# Designing a minibinder against RimP

The target was ribosome maturation factor RimP from the Bacteroidota/Chlorobiota group.

Target sequence: MSDNLQKLKDICLSTVEQHGMMFIDFVTRGEGRVKVVELFIDGEEGVTADICAAISRDISKVIEEMDLFEGPSRLDVSSPGVSRPLIHLKQYTKHIGRNFEVAYLEEESTKKFKGKLLSIENEEITFELNNETKTLGFSQIKSAKVKVSF

Starting binder: MSEVEKALEEFRKVLEELIKAAKKIGKPALLKMLAAMQKLVEENKDDEELIRRQLRIIRNWIEYLEEKKR

Predicted complex (target, then binder):
């Protein structure tokens, strides 16, 4: 029999894309069986409670109909937390003007900086550092996290 | 035939088979999801990666439904 967890992931991925959103990750929790599934999604213009509810309802109906869980289970759909690095180029646009902590690859070593996201063009991302700018190809970025300042 | 045209043709073929199976055993939530998937693929006919991802998904679902027949 095929892996039911892979089938669940496939349903989640397809449903998220059907709603025009990006699949970020999903995490399962439970003792001996899956009790909670946390599905993380994102969109170019952000994530609303309404879209999360619609995706959750569509997925839950298929899960129930196909009897994919071995017992009572919960599906939570939400945006990723601020600590989760961005993984899709399309996630960056809504954060123009925000401060980032960036780790990137340069000549086989990892370099880090903090800077404000200025622009994205042709898969290149430009940040402002003090009075200078730094432009990186998306493929050079190993980690990019929005920095929350109080 | 290009690789994306091959993927699209195979997707349509496999999707039709899965829809027939889902109708026969009465899986309305799956049918609604498949209709939305079809729309997604037909609106993105030049995106080979997307098409092949959906194709892999529906191939797995056909195998599952065949194991659950009654």
């Amino acid at each position: 029999m095929s892996d039911n967890l892979q089938k669940l992931k496939d349903i989640c991925l397809s449903t998220v894309e059907q709603h025009g959103m990006m699949f970020i990750d999903f995490v399962t929790r439970g003792e001996g069986r899956v009790k909670v599934v946390e599905l993380f999604i994102d969109g170019e213009e952000g994530v609303t409670a309404d879209i999360c509810a619609a995706i959750s309802r569509d997925i839950s109906k298929v899960i129930e109909e196909m009897d994919l869980f071995e017992g009572p289970s919960r599906l939570d759909v939400s945006s990723p937390g601020v600590s989760r690095p961005l993984i899709h180029l399309k996630q960056y646009t809504k954060h123009i003007g925000r401060n980032f902590e960036v780790a990137y690859l340069e000549e086989e070593s990892t370099k880090k900086f903090k800077g404000k996201l200025l622009s994205i063009e042709n898969e290149e991302i430009t940040f402002e550092l003090n009075n200078e700018t730094k432009t990186l190809g998306f493929s050079q970025i190993k980690s990019a996290k929005v920095k929350v300042s109080f | 035939m290009s690789e994306v045209e091959k993927a699209l043709e195979e997707f349509r073929k496999v999707l039709e088979e899965l829809i027939k199976a889902a109708k026969k055993i009465g899986k309305p939530a799956l049918l609604k999801m498949l209709a939305a998937m079809q729309k997604l693929v037909e609106e993105n006919k030049d995106d080979e990666e997307l098409i092949r991802r959906q194709l892999r998904i529906i191939r797995n679902w056909i195998e599952y439904l065949e194991e659950k027949k009654r």

All structures here were computed, and every effect on binding is a prediction drawn from the modelled interface rather than a measurement.

## 1. L40R and W61Y

Together, L40R and W61Y made predicted binding no different, so the starting design remained the incumbent. In binder helix 2, R40 lost leucine's packing on target Q18 but kept target E17 and hydrogen-bonded to its backbone. In helix 3, Y61 gave up target L68, held I11 and M66, and hydrogen-bonded to S14. The new bonds may have offset the lost packing.

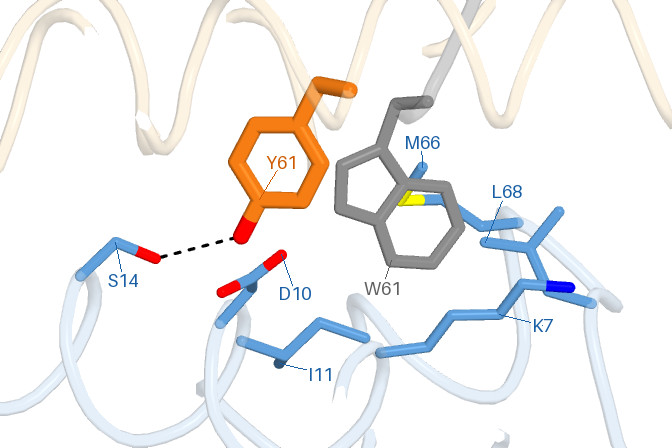
W61Y near target I11, S14, M66 and L68, with the old side chain gray, the new one orange and target residues blue. Throughout, dashed lines are the polar contacts of just the one model drawn; the discussion ignores those that don't recur across predictions.

## 2. A29M and A36Y

The A29M and A36Y variant was expected to bind more weakly than the incumbent. Neither larger side chain found a new partner: M29 still lay against target K61, V62 and E65, and Y36 against target Q18. Binder M33 lost its contacts with target I11 and Q18 while gaining S14, suggesting that the bulk shifted helix 2.

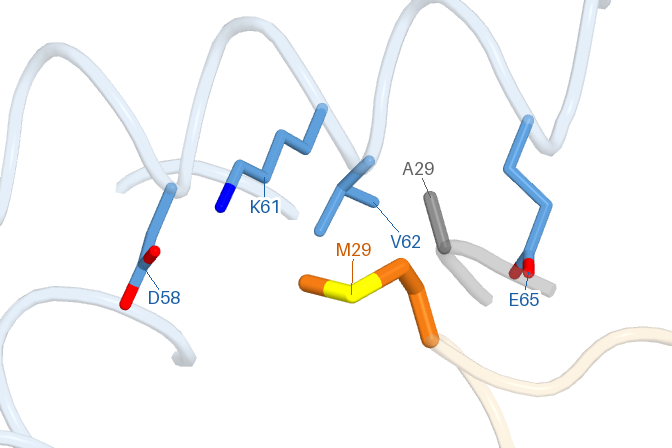
A29M beside target K61, V62 and E65.

## 3. M37K and E67D

The M37K and E67D mutations hurt predicted binding. Binder M37 had only grazed the target, whereas K37 formed a salt bridge with target D10 and a hydrogen bond to S14. D67 had no lasting contact. Binder M33, however, lost target V62 and Q18, so the new polar contacts may have cost more than they returned.

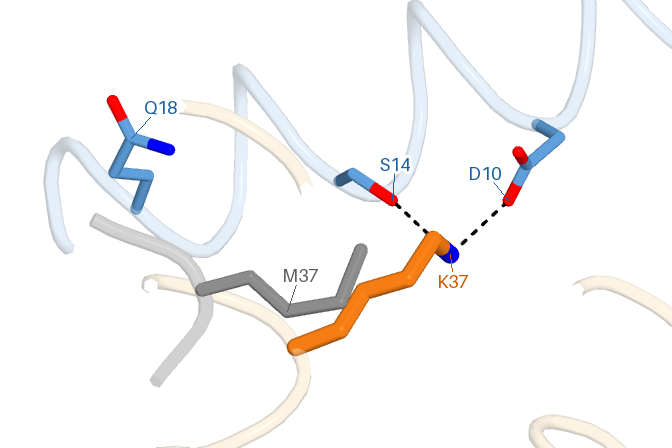
M37K with target D10, S14 and Q18.

## 4. W61D and E63D

Introducing W61D and E63D made modelled binding much weaker. Binder W61 had covered the hydrophobic target residues I11, M66 and L68, while D61 merely brushed target K7. Position 63 made no steady contact either way. The likelier cause was therefore the small, charged aspartate facing a nonpolar patch.

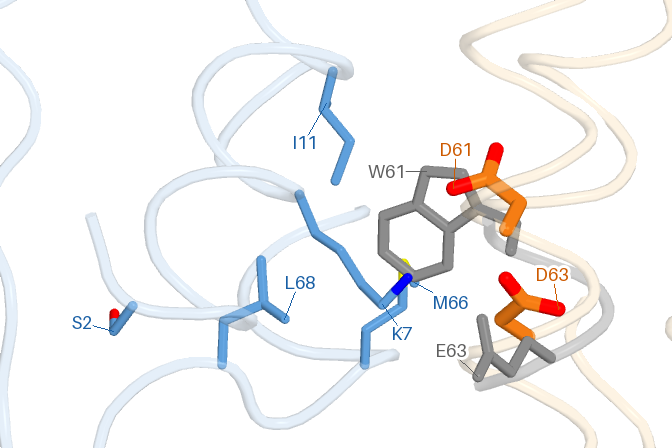
W61D and E63D, with target K7, I11, M66 and L68.

## 5. L30M and R53Q

With L30M and R53Q, binding was expected to fall below the incumbent's. M30 reproduced leucine's contacts with target E65 and M66. In helix 3, Q53 lost arginine's salt bridge to target E17 and most of its packing on L13, and binder Q54 also let go of E17. Those losses probably explained the decline.

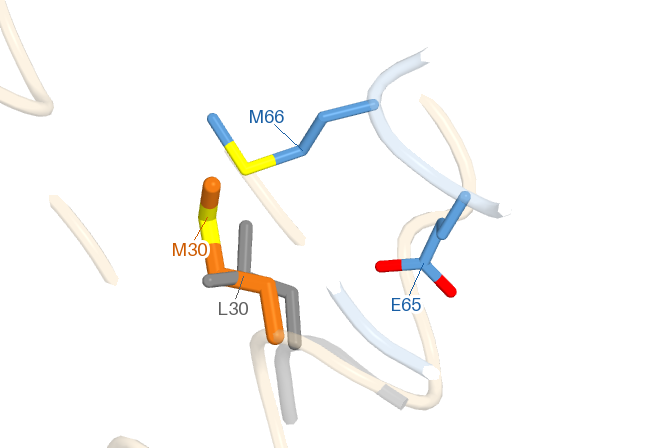
L30M beside target E65 and M66.

## 6. A36G and Y64F

The A36G and Y64F mutations helped predicted binding, and this variant became the incumbent. G36 retained little of alanine's contact with target Q18. F64 still packed against target K7, M66 and L68, but lacked the hydroxyl for tyrosine's hydrogen bond to the M66 backbone. Less bulk may have allowed a better fit, although the contacts did not explain the gain.

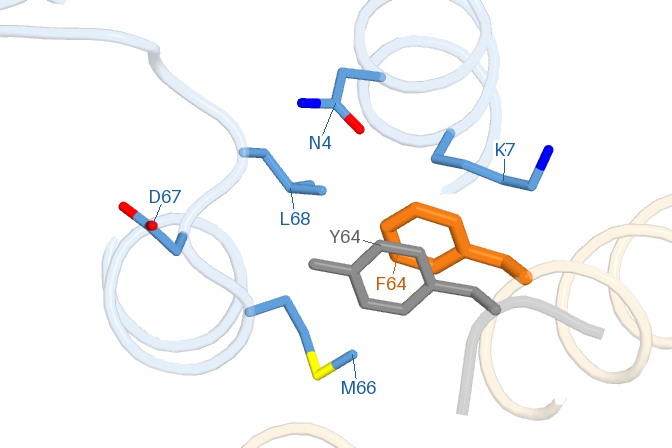
Y64F among target K7, M66 and L68.

## 7. G36V and R53V

Combining G36V with R53V made predicted binding far weaker. No reliable bound arrangement emerged, so new contacts could not be assigned. Valine could not supply binder R53's salt bridge to target E17, and at position 36 it might have crowded target Q18.

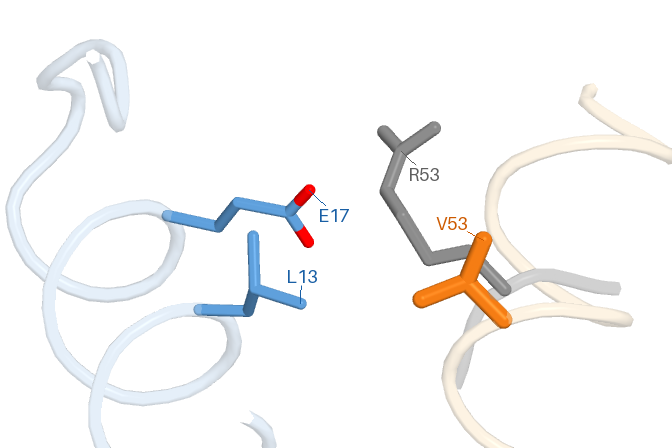
R53V with target L13 and E17.

## 8. R53Q and L65A

The R53Q and L65A variant was expected to bind less well than the incumbent. Binder L65 had only skimmed target M66, and A65 lost that touch. Q53 kept its packing on target L13, but the salt bridge and binder Q54's hydrogen bond to target E17 vanished again. This repetition pointed to E17 as an important anchor.

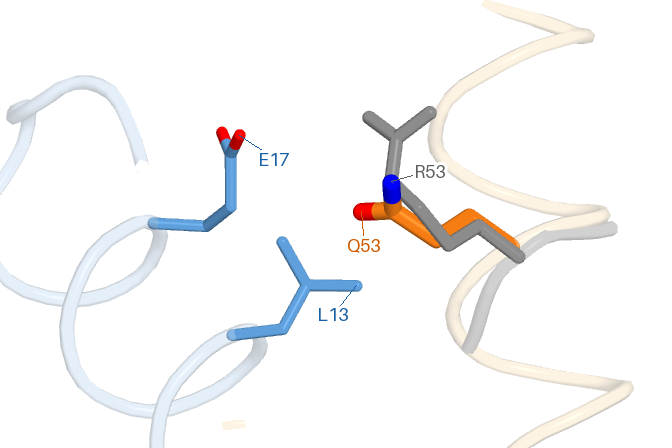
R53Q next to target L13 and E17.

## 9. P28K and W61M

The P28K and W61M pair was neutral for predicted binding and was not kept. At the start of helix 2, K28 traded proline's packing on target E65 for a backbone hydrogen bond. M61 scarcely reached target I11, yet binder K27 and N60 gained hydrogen bonds to target E65 and D10, respectively, perhaps compensating for the missing ring.

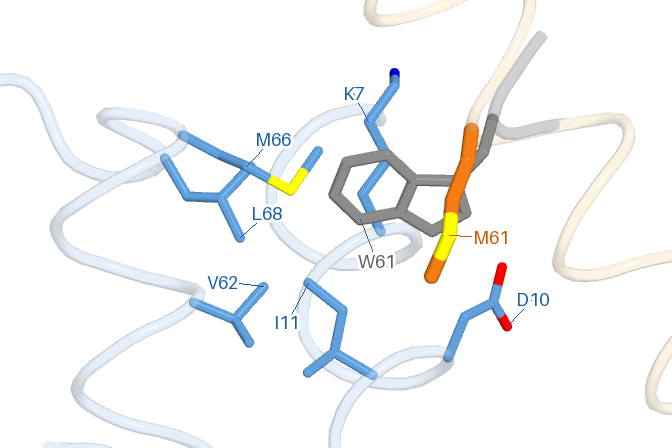
W61M near target K7, I11 and M66.

## 10. M37R and Q54A

Together, M37R and Q54A made computed binding much weaker. R37 reached target S14 and formed a salt bridge with E17, while A54 lost glutamine's hydrogen bonds to those same residues. Arginine apparently could not take over that role. As with K37, binder M33 also lost target V62, so either mutation could have contributed.

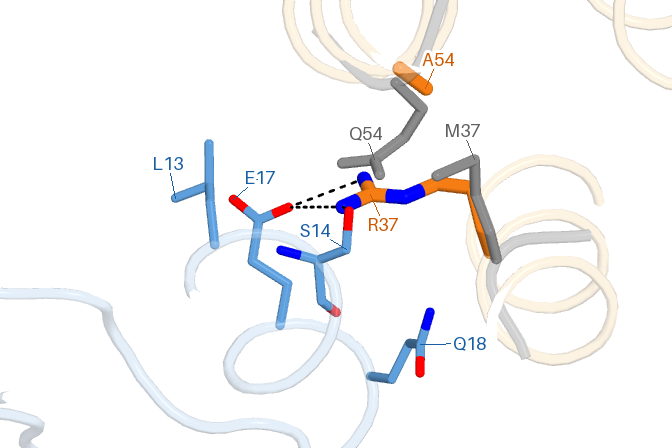
M37R and Q54A facing target S14, E17 and Q18.

## 11. P28E and L40A

The P28E and L40A variant was expected to bind far more weakly than the incumbent. E28 made the backbone hydrogen bond to target E65 seen with K28. A40 hardly reached target E17 and Q18, where leucine had packed, and binder M33 lost its bond to Q18. Shortening position 40 seemed the likelier cause.

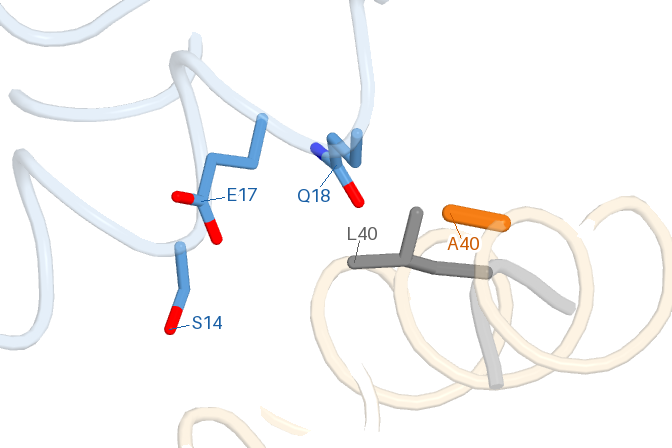
L40A opposite target E17 and Q18.

## 12. K27E and A29I

The K27E and A29I mutations badly hurt predicted binding. In the binder loop before helix 2, E27 lost most of lysine's packing on target E65 and M66, possibly repelled by E65. I29 kept alanine's packing, but both it and binder L30 lost their backbone hydrogen bonds to target E65. The branched isoleucine may have displaced the helix end.

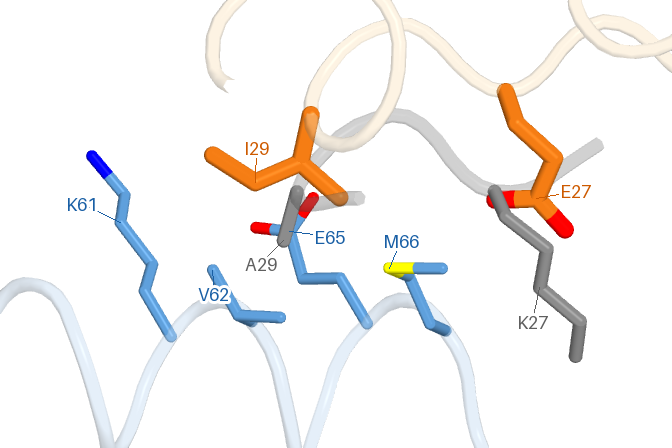
A29I and K27E near target K61, V62, E65 and M66.

## 13. P28K and A29E

Pairing P28K with A29E left predicted binding about the same, and the incumbent stayed. E29 preserved the packing on target K61, V62 and E65, and both new residues made backbone hydrogen bonds to E65. Position 29 could thus accept a longer side chain, perhaps because glutamate suited the positive target K61, although no salt bridge appeared.

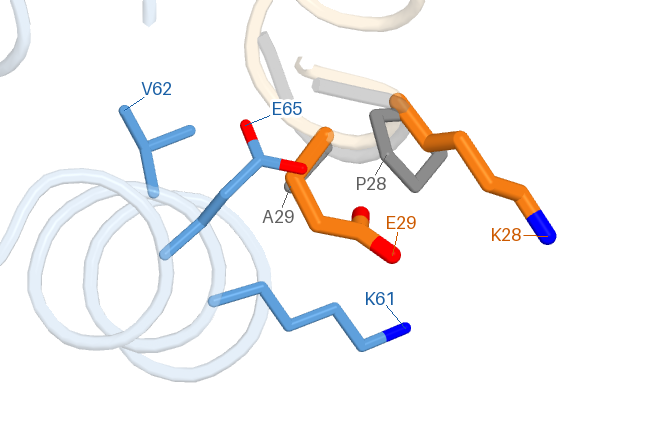
A29E and P28K beside target K61, V62 and E65.

## 14. L40N and N60Q

With L40N and N60Q, binding was expected to drop well below the incumbent's. The polar N40 lost target Q18 and only grazed E17. Binder position 60 touched the target lightly before and after. A new salt bridge from binder K32 to target D58 did not rescue the variant, again suggesting that leucine's packing mattered.

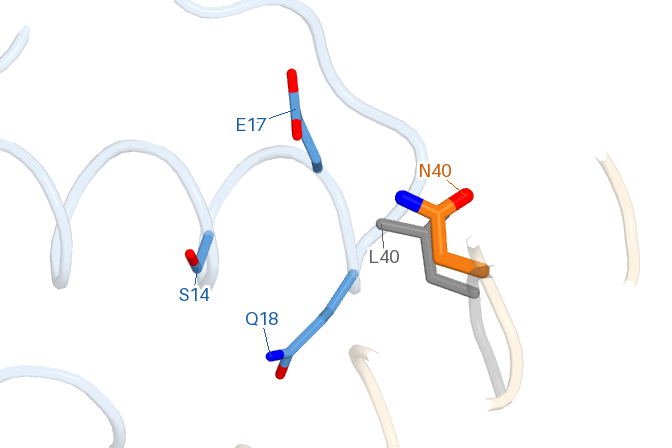
L40N with target E17 and Q18.

## 15. Q54H and F64D

The Q54H and F64D pair was neutral for modelled binding and was not adopted. H54 lost the hydrogen bond to target E17 but kept the one to S14 and packed against that serine. D64 exchanged packing on target M66 and L68 for a salt bridge with K7. Charge pairing apparently could stand in for the aromatic ring here.

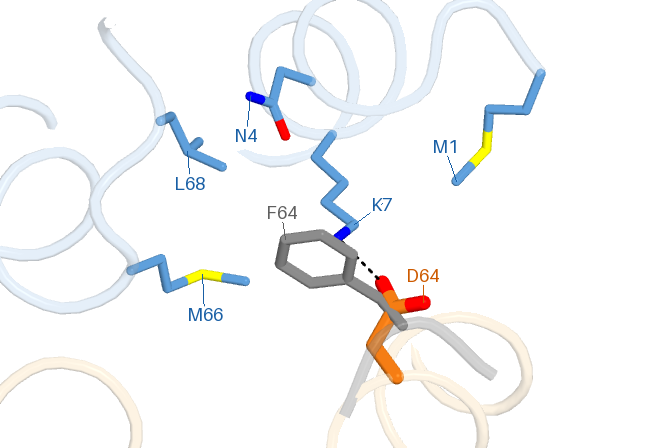
F64D near target K7, M66 and L68.

## 16. I57R and F64Q

Introducing I57R and F64Q made predicted binding weaker. R57 kept isoleucine's packing on target D10, added L13 and formed a salt bridge with E17. Q64 retained phenylalanine's partners and hydrogen-bonded to target K7 and the M66 backbone. Binder L40 and K27 lost packing on target E17 and M66, respectively, but the contacts offered no clear explanation.

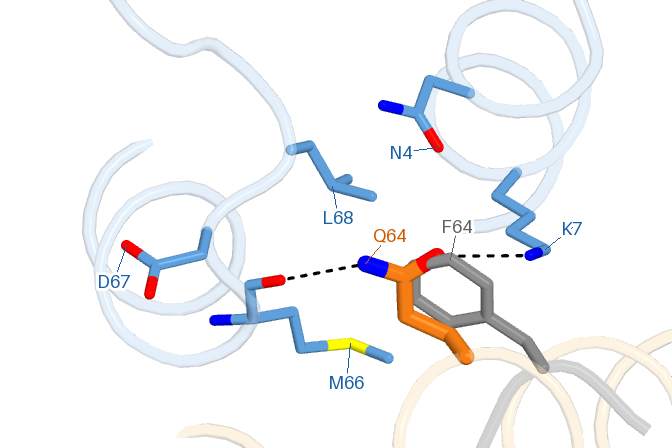
F64Q among target K7, M66 and L68.

## 17. R53S and I57A

The R53S and I57A variant was expected to bind much more weakly than the incumbent. S53 hydrogen-bonded to target E17 but lost the salt bridge and the packing on L13. A57 only brushed target D10, where isoleucine had packed. Shortening side chains on successive turns of helix 3 probably left this surface poorly covered.

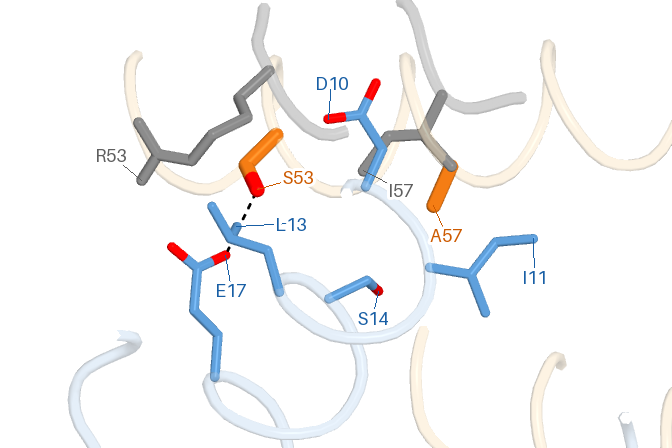
I57A and R53S across from target D10, L13 and E17.

## 18. G36L and L40K

The G36L and L40K mutations sharply hurt predicted binding. L36 packed on target Q18, but K40 lost that residue and scarcely met E17, despite its opposite charge. Binder R53 and Q54 also lost target L13 and S14, respectively. Bulk at position 36 may have pushed the helices apart, compounding the loss of leucine at 40.

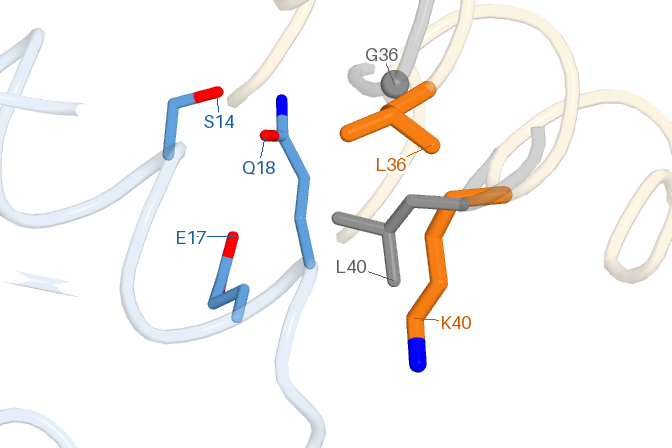
L40K and G36L beside target S14, E17 and Q18.

## 19. M33F and I58A

Together, M33F and I58A made predicted binding stronger, giving a new incumbent. F33 kept methionine's packing on target I11 and the backbone hydrogen bond to Q18, while trading V62 for S14. Binder position 58 had no steady target contact either way. Binder N60 engaged target K7 and D10, and binder F64 exchanged target M66 for D3. The ring may have fitted better, though I58A could have acted indirectly.

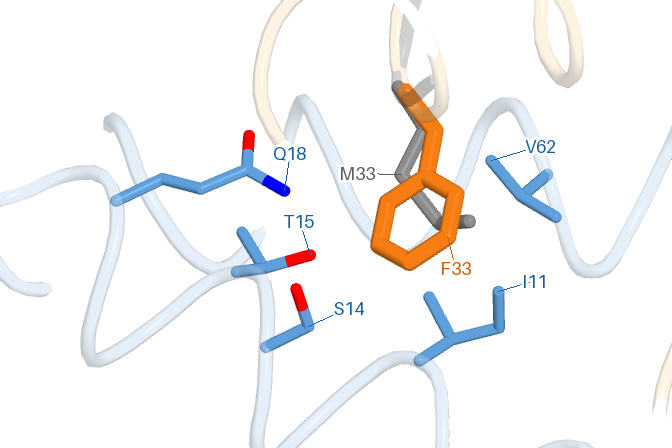
M33F among target I11, S14, Q18 and V62.

## What RimP wants from a binder

The last variant was the best overall, carrying M33F, A36G, I58A and Y64F. Its interface was confidently modelled, and its predicted binding was far stronger than the starting design's.

Final binder: MSEVEKALEEFRKVLEELIKAAKKIGKPALLKFLAGMQKLVEENKDDEELIRRQLRIARNWIEFLEEKKR

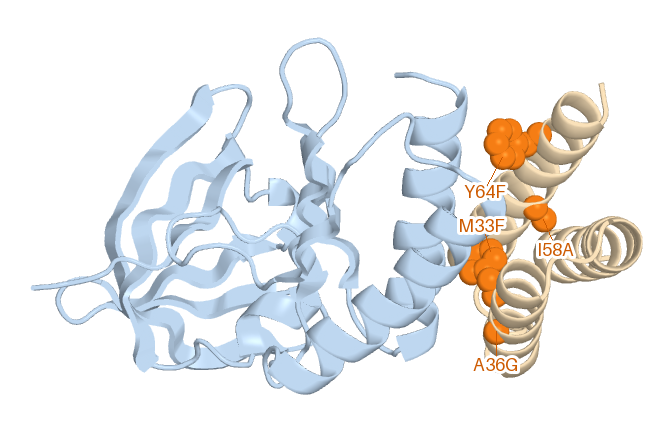
The final complex, with the target pale blue, the binder pale orange and side chains that differ from the start as orange spheres.

The predictions favored a hydrophobic core, with binder F33 and W61 against target I11, and W61 extending to target M66 and L68. Tyrosine and methionine were tolerated at 61. Binder position 64 suited phenylalanine, or an aspartate paired with target K7.

Along the target's first helix, they favored binder R53 for its salt bridge to E17, a hydrogen-bonding side chain at 54 for S14, I57 against D10, and L40 against E17 and Q18. Only arginine replaced L40 without a predicted loss. At the start of helix 2, they favored keeping binder K27 and the backbone hydrogen bonds from positions 29 and 30 to target E65.

The predictions disfavored anything larger than alanine at binder position 36, positive charge at 37, methionine or isoleucine at 29, glutamate at 27, aspartate at 61, and shorter side chains at 40, 53 and 57. Because mutations came in pairs, each of these preferences is an inference. New salt bridges often failed to improve predicted binding when existing packing was lost.